# Shaping an antibody Fv against a bacterial dehydratase

The target is a putative pterin-4-alpha-carbinolamine dehydratase from Flavobacteriia: MEKLTEVQIAEKLKALPHWTFADGYLVSTFQFNDFKECFSAMSRIAFECESHGHHPDWSNRYNRLLIKLITHDAKGVTQKDFDLAGSIEECMISKG

The starting binder is an antibody Fv: VH: QVQLVQSGSELKKPGASVKVSCKASGYTFTDYDMNWVRQAPGQGLEWMGWIETGFGVTTYAQGFTGRFVFSLDTSVSTAYLQISSLKAEDTAVYYCARELFEKVGGGGLVRGMDVWGQGTTVTVSS VL: DIQMTQSPSTLSASVGDRVTITCRASQSIGYRLAWYQQKPGKAPKLLIYKASTLQSGVPSRFSGSGSGTEFTLTISSLQPDDFATYYCQQDIIFPSTFGQGTKLEIK

Here is the predicted structure of the unmutated complex.
Amino acid sequence: MEKLTEVQIAEKLKALPHWTFADGYLVSTFQFNDFKECFSAMSRIAFECESHGHHPDWSNRYNRLLIKLITHDAKGVTQKDFDLAGSIEECMISKG
Amino acid sequence: QVQLVQSGSELKKPGASVKVSCKASGYTFTDYDMNWVRQAPGQGLEWMGWIETGFGVTTYAQGFTGRFVFSLDTSVSTAYLQISSLKAEDTAVYYCARELFEKVGGGGLVRGMDVWGQGTTVTVSS
Amino acid sequence: DIQMTQSPSTLSASVGDRVTITCRASQSIGYRLAWYQQKPGKAPKLLIYKASTLQSGVPSRFSGSGSGTEFTLTISSLQPDDFATYYCQQDIIFPSTFGQGTKLEIK
């Protein structure tokens, strides 16, 4: 999987309104009503990560979830990162 | 009622340090990230970077890596900008500004700075 | 880095005029653009985000349009309170960058 250029990344980010390219990563921060909702979303995201064979650098503190995506083998952002980001967004649209 | 109140103007000599405070009120401080923006005299706005208030993770624009440090004290709902080894070119107004979130499902980040501090003028002169 | 270029740099207009300010990005930024108003000695105020979404409390005479590389801020009927400098900002690629500003002077 080939590293995307900044121009390619900006073009693809048009479909991902909650994501930004920063410091070599695709980055988004999500905020939930409480820990329960955040953890439920993380659980759904975890299944998507396994399905994609691709995993984020992410951090959770209570109701905050910081997600950073990169393809380490490519030393940059690739289509794999965008595919996973799209699946993550779908998880946020799905509600209880 | 949401507001950001910054510390007062500073007059400094080259080589000194300054620490600008930005106290938030009227909202839960750790629910919103904080940006820092610089405006040199007669110039436009320049984004310096941001600090994620939930994690304390910082991101700096290229020209602000080194002498500029963002920090937080969440116990008093305050963000800080510290500038060390001040230079005459650091003379500017420094703003803190809260990052906008749009509540959609889990609440995703929507870029925009919806609440600004009043600005802190730092003057560096011999 | 993405450069944001505003035009014109200075604009003179009369109360009641329709005013348009243009912002151009050096590469496509989709809809990831915000507009700010700044009066002398005051902090900037958010007017519009996501290119066309009006911030709460901003008068409806302000509107934004555009996508990709070309964006406009329009004031449909200029009021005395609208005398200010206007900035656009992209936030799709860090570092976030502002346009150089457009000073709106009322004749």

The site runs from an N-terminal helix (Glu6 to Lys14), past the strand of Trp19 to Ala22, and onto a sheet bearing Thr29, Gln31, Arg64 and Leu66. The light chain covers the helix and first strand, while the heavy chain lies mostly over the sheet.

Binder residues carry the prefix H: (heavy) or L: (light), and target residues have none. Numbering is sequential along each chain, with no antibody scheme applied. Every structure and outcome here is a computer prediction, and nothing has been measured. Each mutant is built on, and compared with, the best design so far, called the incumbent.

## CDR-H2 and CDR-L3, on the sheet and the helix

The first mutant, H:Glu52→Ile, ranks better than the starting design and becomes the incumbent. The glutamate only grazes Thr29, whereas isoleucine packs against Leu66. Nearby, H:Phe55 adds Leu65 to its partners and H:Thr59 meets Asp23, though H:Phe101 leaves Thr29. A greasy side chain plausibly suits this spot better than a charge with no partner.

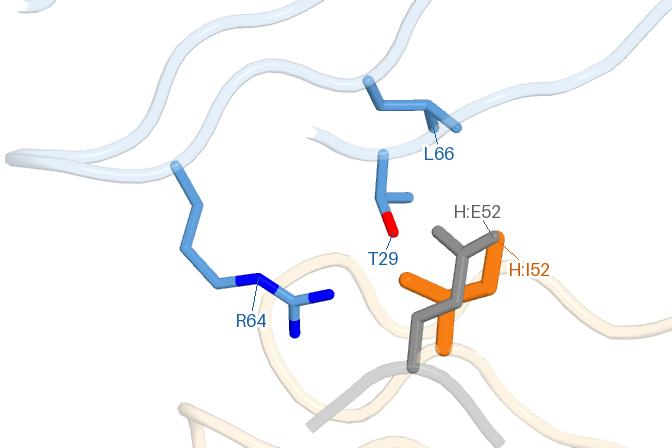
H:Glu52→Ile beside Thr29, Arg64 and Leu66, with the old side chain gray, the new one orange and target residues blue. Dashes in these pictures mark polar contacts in a single prediction; the text goes by what most predictions agree on, which may be fewer bonds.

With L:Ile93→Tyr, predicted affinity falls sharply. The isoleucine rests on Glu6, Ala10 and Phe21, where helix meets strand. Tyrosine keeps the helix contacts but loses Phe21, and L:Asp1 and L:Gln27 give up their hydrogen bonds to Glu6. The ring is probably too large for this niche.

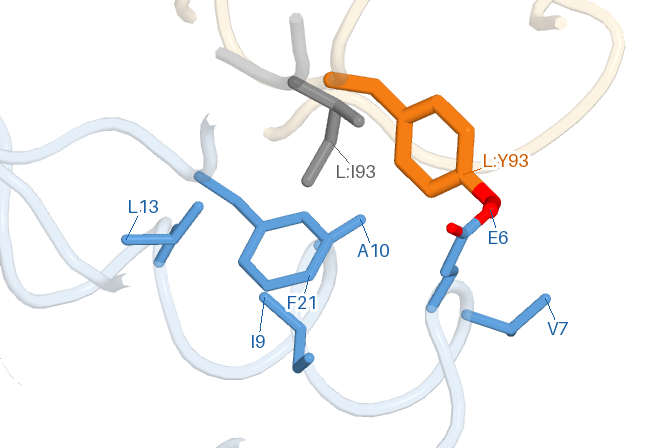
L:Ile93→Tyr among Glu6, Ala10, Leu13 and Phe21.

Combining H:Ile52→Gly with L:Ile93→Tyr also ranks far worse. The complex cannot be placed reliably, so there are no new contacts to read. Glycine removes the side chain that meets Leu66, but the tyrosine is costly on its own, and glycine's share remains unclear.

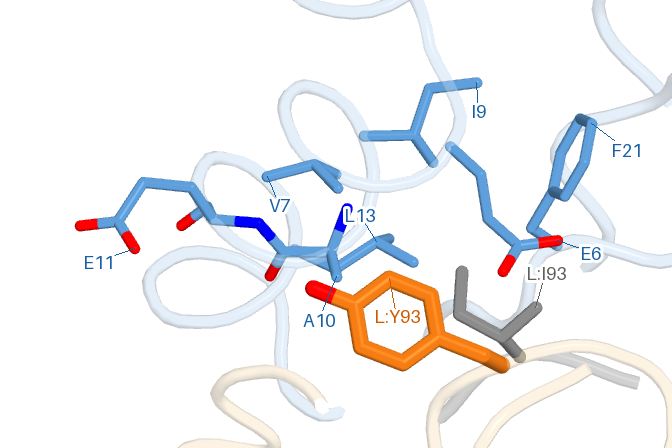
L:Ile93→Tyr from the double mutant, overlaid on the earlier pose near Glu6, Ala10 and Phe21.

The pair H:Ile52→Arg and H:Gly54→Asn is predicted to bind much more weakly, again with no dependable binding geometry. In the incumbent, H:Ile52 touches Leu66 and the backbone of H:Gly54 hydrogen-bonds to Arg61. Another positive charge near Arg61 and Arg64 could be unwelcome, or asparagine could disturb the loop; the two effects cannot be separated.

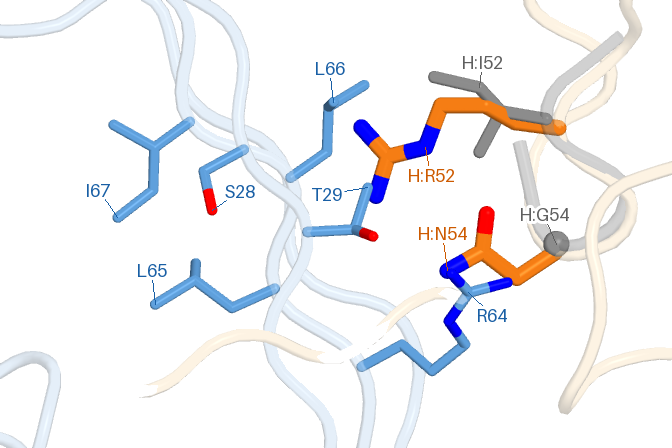
H:Ile52→Arg and H:Gly54→Asn, superimposed on the earlier pose by Thr29, Arg64 and Leu66.

H:Phe55→Leu leaves predicted affinity about the same, so the incumbent stays. Phenylalanine spreads across Ser59, Asn60, Arg61, Arg64, Leu65 and Leu66. Leucine loses Ser59 and Leu65 but holds the rest and gains a backbone hydrogen bond to Arg61, while H:Thr59 lets go of Asp23. The patch apparently does not require an aromatic ring.

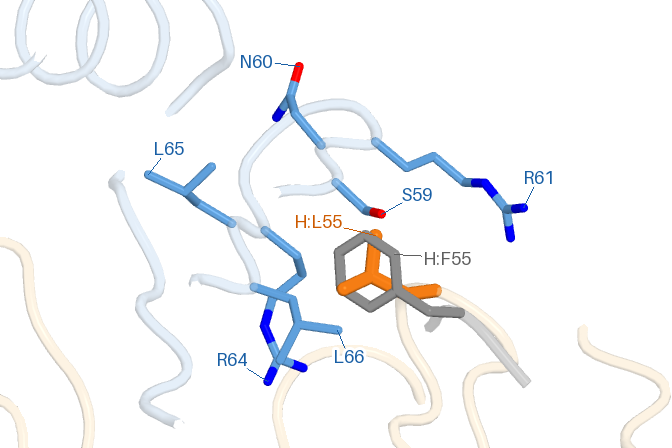
H:Phe55→Leu against Ser59, Asn60, Arg61, Arg64 and Leu66.

## Across the heavy loops and CDR-L1

In CDR-H3, H:Gly108→Ser makes no real difference to the ranking. Glycine skims His18, Thr29 and Phe30, and serine is just as loosely associated with Thr29, Phe30 and Gln31. There seems to be room for a small side chain, but it finds nothing to grip.

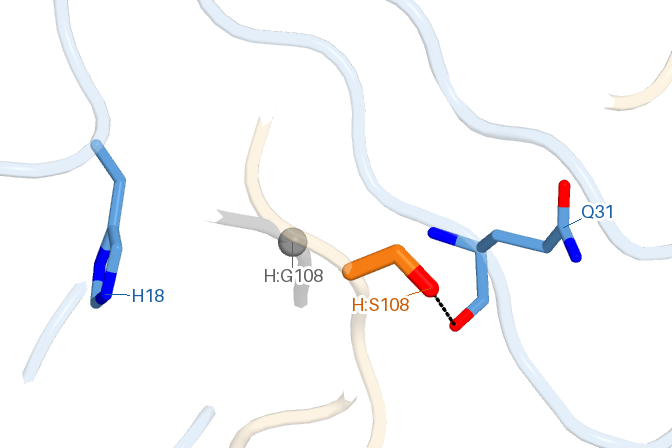
H:Gly108→Ser near His18 and Gln31.

Back in CDR-H2, H:Phe55→Asn ranks far lower, and the prediction no longer settles on a pose. Asparagine is close to leucine in size, so polarity is the likely problem. An amide is a poor cover for Leu66 and the hydrocarbon stems of Arg61 and Arg64.

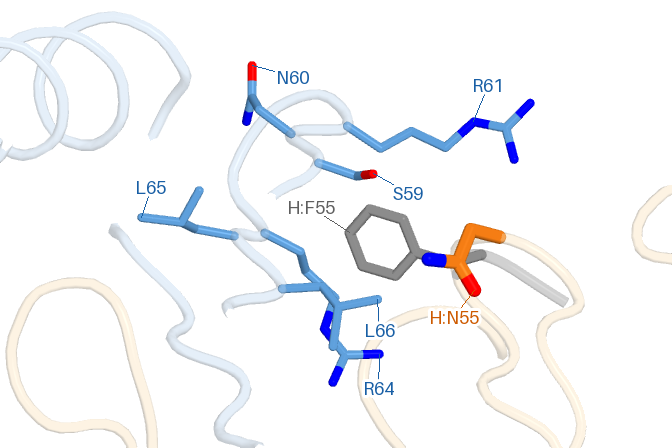
H:Phe55→Asn, laid onto the earlier pose beside Arg61, Arg64 and Leu66.

Predicted affinity is much lower for L:Arg32→Asn in CDR-L1. Arginine reaches out to hydrogen-bond with Thr20 and the backbone of Trp19. Asparagine merely brushes Pro17, and L:Ile92 also loses its packing on Ala10. The shorter side chain can donate hydrogen bonds, but it appears unable to span the gap.

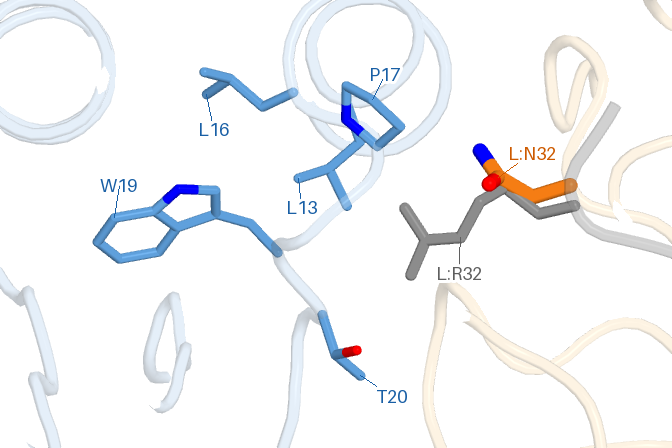
L:Arg32→Asn facing Leu13, Leu16, Pro17, Trp19 and Thr20.

The H:Phe55→Pro mutant ranks much worse and yields no trustworthy complex. Proline is nonpolar, but its ring folds back onto its own backbone. It probably cannot cover the surface that phenylalanine does, and it may also distort the loop.

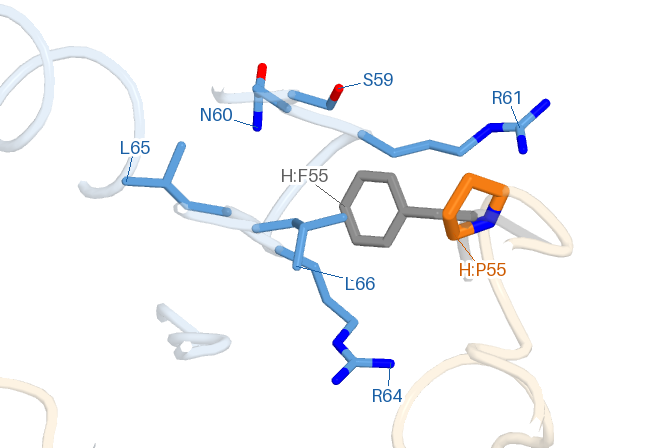
H:Phe55→Pro, placed on the earlier pose next to Ser59, Arg61, Arg64 and Leu66.

## The CDR3 loops and the tip of CDR-H2

Together, H:Gly108→Leu and L:Phe94→Lys are predicted to bind more tightly, and both pass into the new incumbent. Where glycine hardly made contact, leucine packs on Thr29 and Gln31 and pairs its backbone with that of Thr29. Lysine preserves phenylalanine's backbone bond to Phe21 and its packing on Thr20 and Ala22, and now lies against Phe21 too. Its long hydrocarbon stem can evidently stand in for the ring.

The surroundings shift as well. New hydrogen bonds link H:Val104 to His18, L:Ser28 to Lys14 and L:Ile92 to Thr20. Meanwhile L:Arg32 releases Thr20, L:Ile92 loses its backbone bond to Phe21, and H:Asp31 stops packing on Gln31. Neither substitution is tested alone, so the credit belongs to the pair.

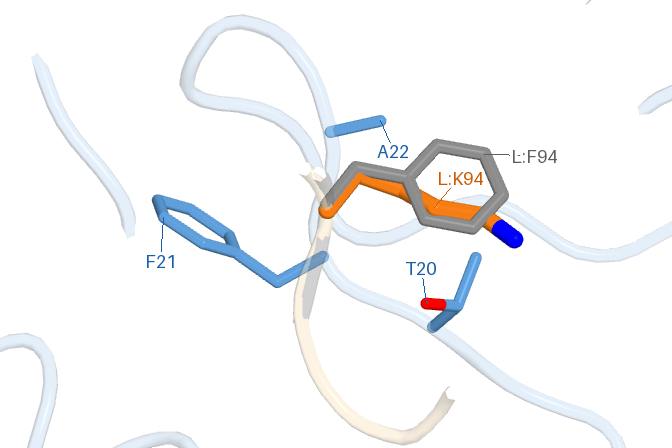
L:Phe94→Lys along Thr20, Phe21 and Ala22.

After H:Gly54→Glu, predicted affinity is essentially level, and glycine is retained. The backbone bond to Arg61 survives, and glutamate lies against Arg61 and Arg64 without forming a salt bridge. That added packing may be offset by the loss of H:Ile52 on Leu66 and H:Val104 on His18.

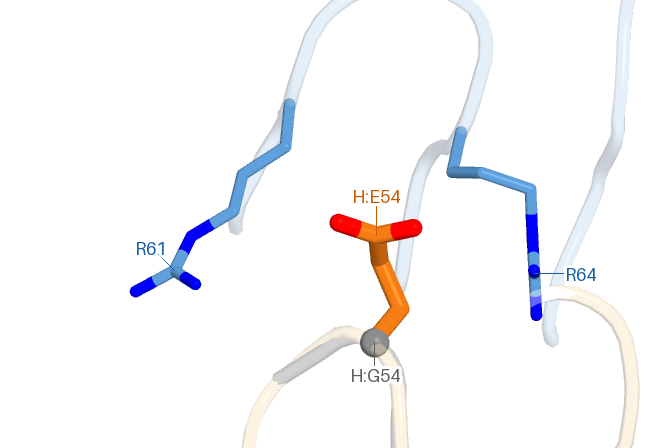
H:Gly54→Glu beside Arg61 and Arg64.

H:Phe55→Tyr ranks lower than the incumbent. Tyrosine hydrogen-bonds to the backbone of Ser59 and Arg64, but it no longer packs on Asn60, Arg64 or Leu65. Contacts from H:Ile52, H:Val104 and L:Lys94 also drop away. Accommodating the hydroxyl seems to cost more in fit than its bonds repay, consistent with a preference for plain hydrocarbon here.

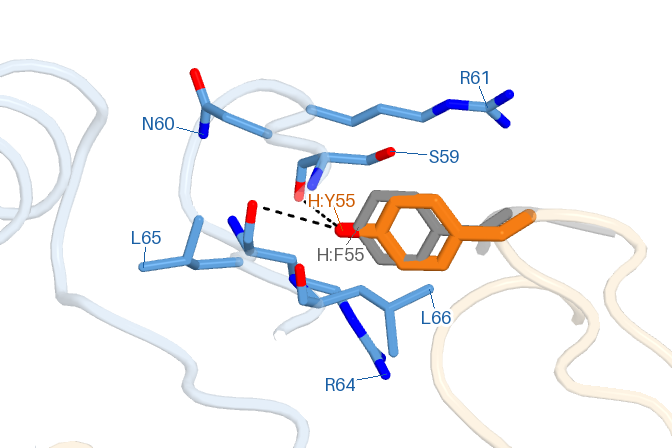
H:Phe55→Tyr amid Ser59, Asn60, Arg61, Arg64, Leu65 and Leu66.

Predicted affinity rises with L:Asp91→Gln, which is carried forward. Both residues sit at the fringe of Thr20, so direct contacts do not explain the gain. Elsewhere, H:Asp31 forms a backbone hydrogen bond to Gln31 and H:Leu109 packs on His18, while H:Ile52 comes off Leu66. Removing the charge may help the loops settle, but that is conjecture.

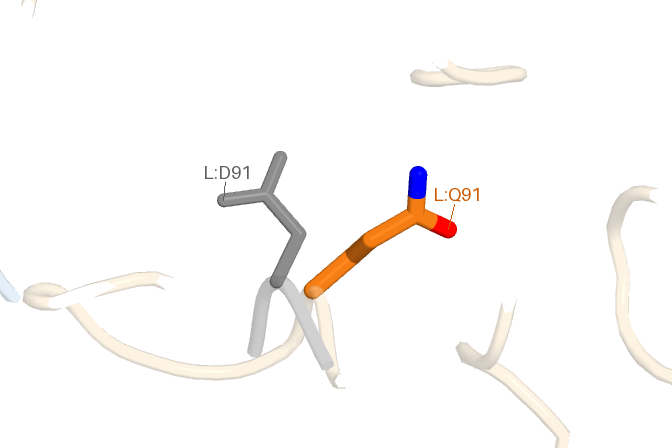
L:Asp91→Gln, with no target residue close enough to be drawn.

## CDR-H3 beside the C-terminal helix

H:Gly105→Ser ranks about level with the incumbent and is not kept. Glycine just reaches Met92, and serine only skirts Phe30, Met92 and the target's Ile93. H:Ile52 regains Leu66 and H:Leu108 its backbone bond to Thr29, but H:Asp31 and H:Lys103 lose hydrogen bonds to Gln31. The exchange looks roughly even.

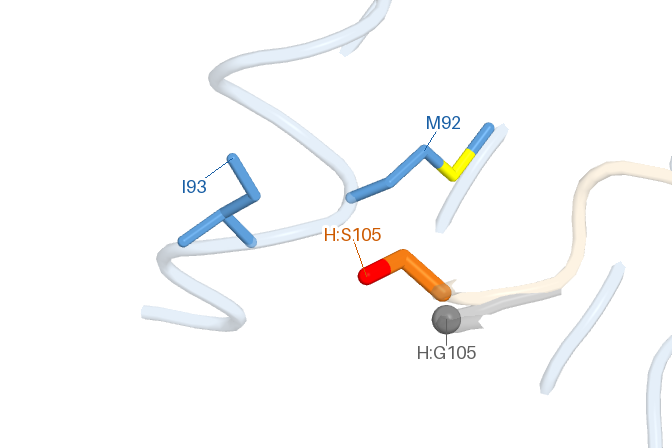
H:Gly105→Ser near the target's Met92 and Ile93.

The much bulkier H:Gly105→Trp likewise leaves predicted affinity about unchanged, and glycine stays. Tryptophan does pack on the target's Met92 and Ile93, and H:Leu108 and L:Ile92 add contacts with Thr29 and Lys14, respectively. However, H:Thr30 loses its backbone bond to Arg64, and the bonds around Gln31 are reshuffled, with H:Lys103 losing its own. New contact at this edge seems to be paid for elsewhere.

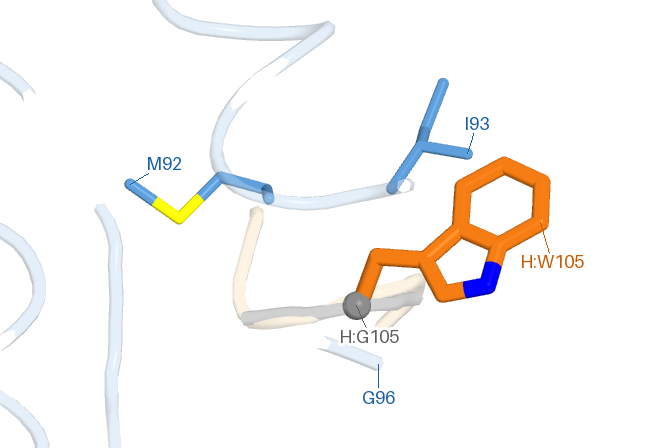
H:Gly105→Trp by the target's Met92, Ile93 and Gly96.

## The whole interface

The best design overall carries H:Glu52→Ile, H:Gly108→Leu, L:Asp91→Gln and L:Phe94→Lys. It ranks far better than the start, and its interface is predicted with confidence.

Its sequence is: VH: QVQLVQSGSELKKPGASVKVSCKASGYTFTDYDMNWVRQAPGQGLEWMGWIITGFGVTTYAQGFTGRFVFSLDTSVSTAYLQISSLKAEDTAVYYCARELFEKVGGGLLVRGMDVWGQGTTVTVSS VL: DIQMTQSPSTLSASVGDRVTITCRASQSIGYRLAWYQQKPGKAPKLLIYKASTLQSGVPSRFSGSGSGTEFTLTISSLQPDDFATYYCQQQIIKPSTFGQGTKLEIK

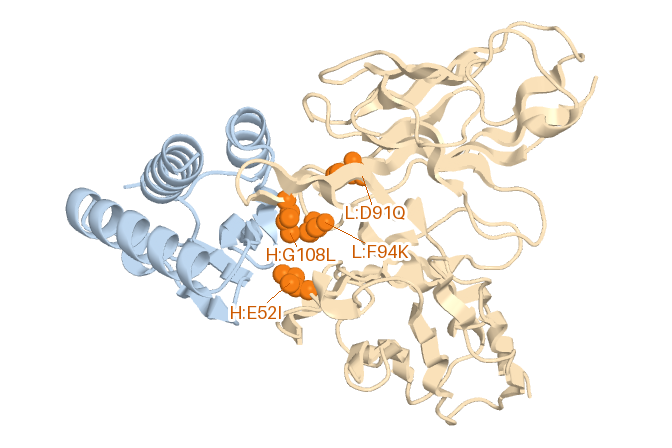
The final complex, with the target pale blue, the binder pale orange and the side chains that differ from the start as orange spheres.

On the sheet, the predictions favor a sizeable nonpolar side chain, phenylalanine or leucine, at H:55, covering Arg61, Arg64 and Leu66. Beside it, H:Thr30 and H:Asp31 hold Arg64 through polar contacts. Isoleucine is preferred to glutamate at H:52, although its contact with Leu66 comes and goes.

On the light-chain side, they favor a long hydrogen-bond donor at L:32, where arginine ends up engaging the backbone of Leu13, Leu16, Pro17 and Trp19. They also favor a compact hydrophobe such as isoleucine at L:93, between Ala10 and Phe21. Leucine at H:108, over Thr29 and Gln31, and lysine at L:94, backbone-paired with Phe21, are supported as a combination. Neutral glutamine outranks aspartate at L:91.

The choices to avoid, by these predictions, are asparagine, proline or tyrosine at H:55, tyrosine at L:93, a short side chain like asparagine at L:32, and arginine at H:52 together with asparagine at H:54. Glutamate at H:54 and extra bulk at H:105 are tolerated, but bring no predicted gain.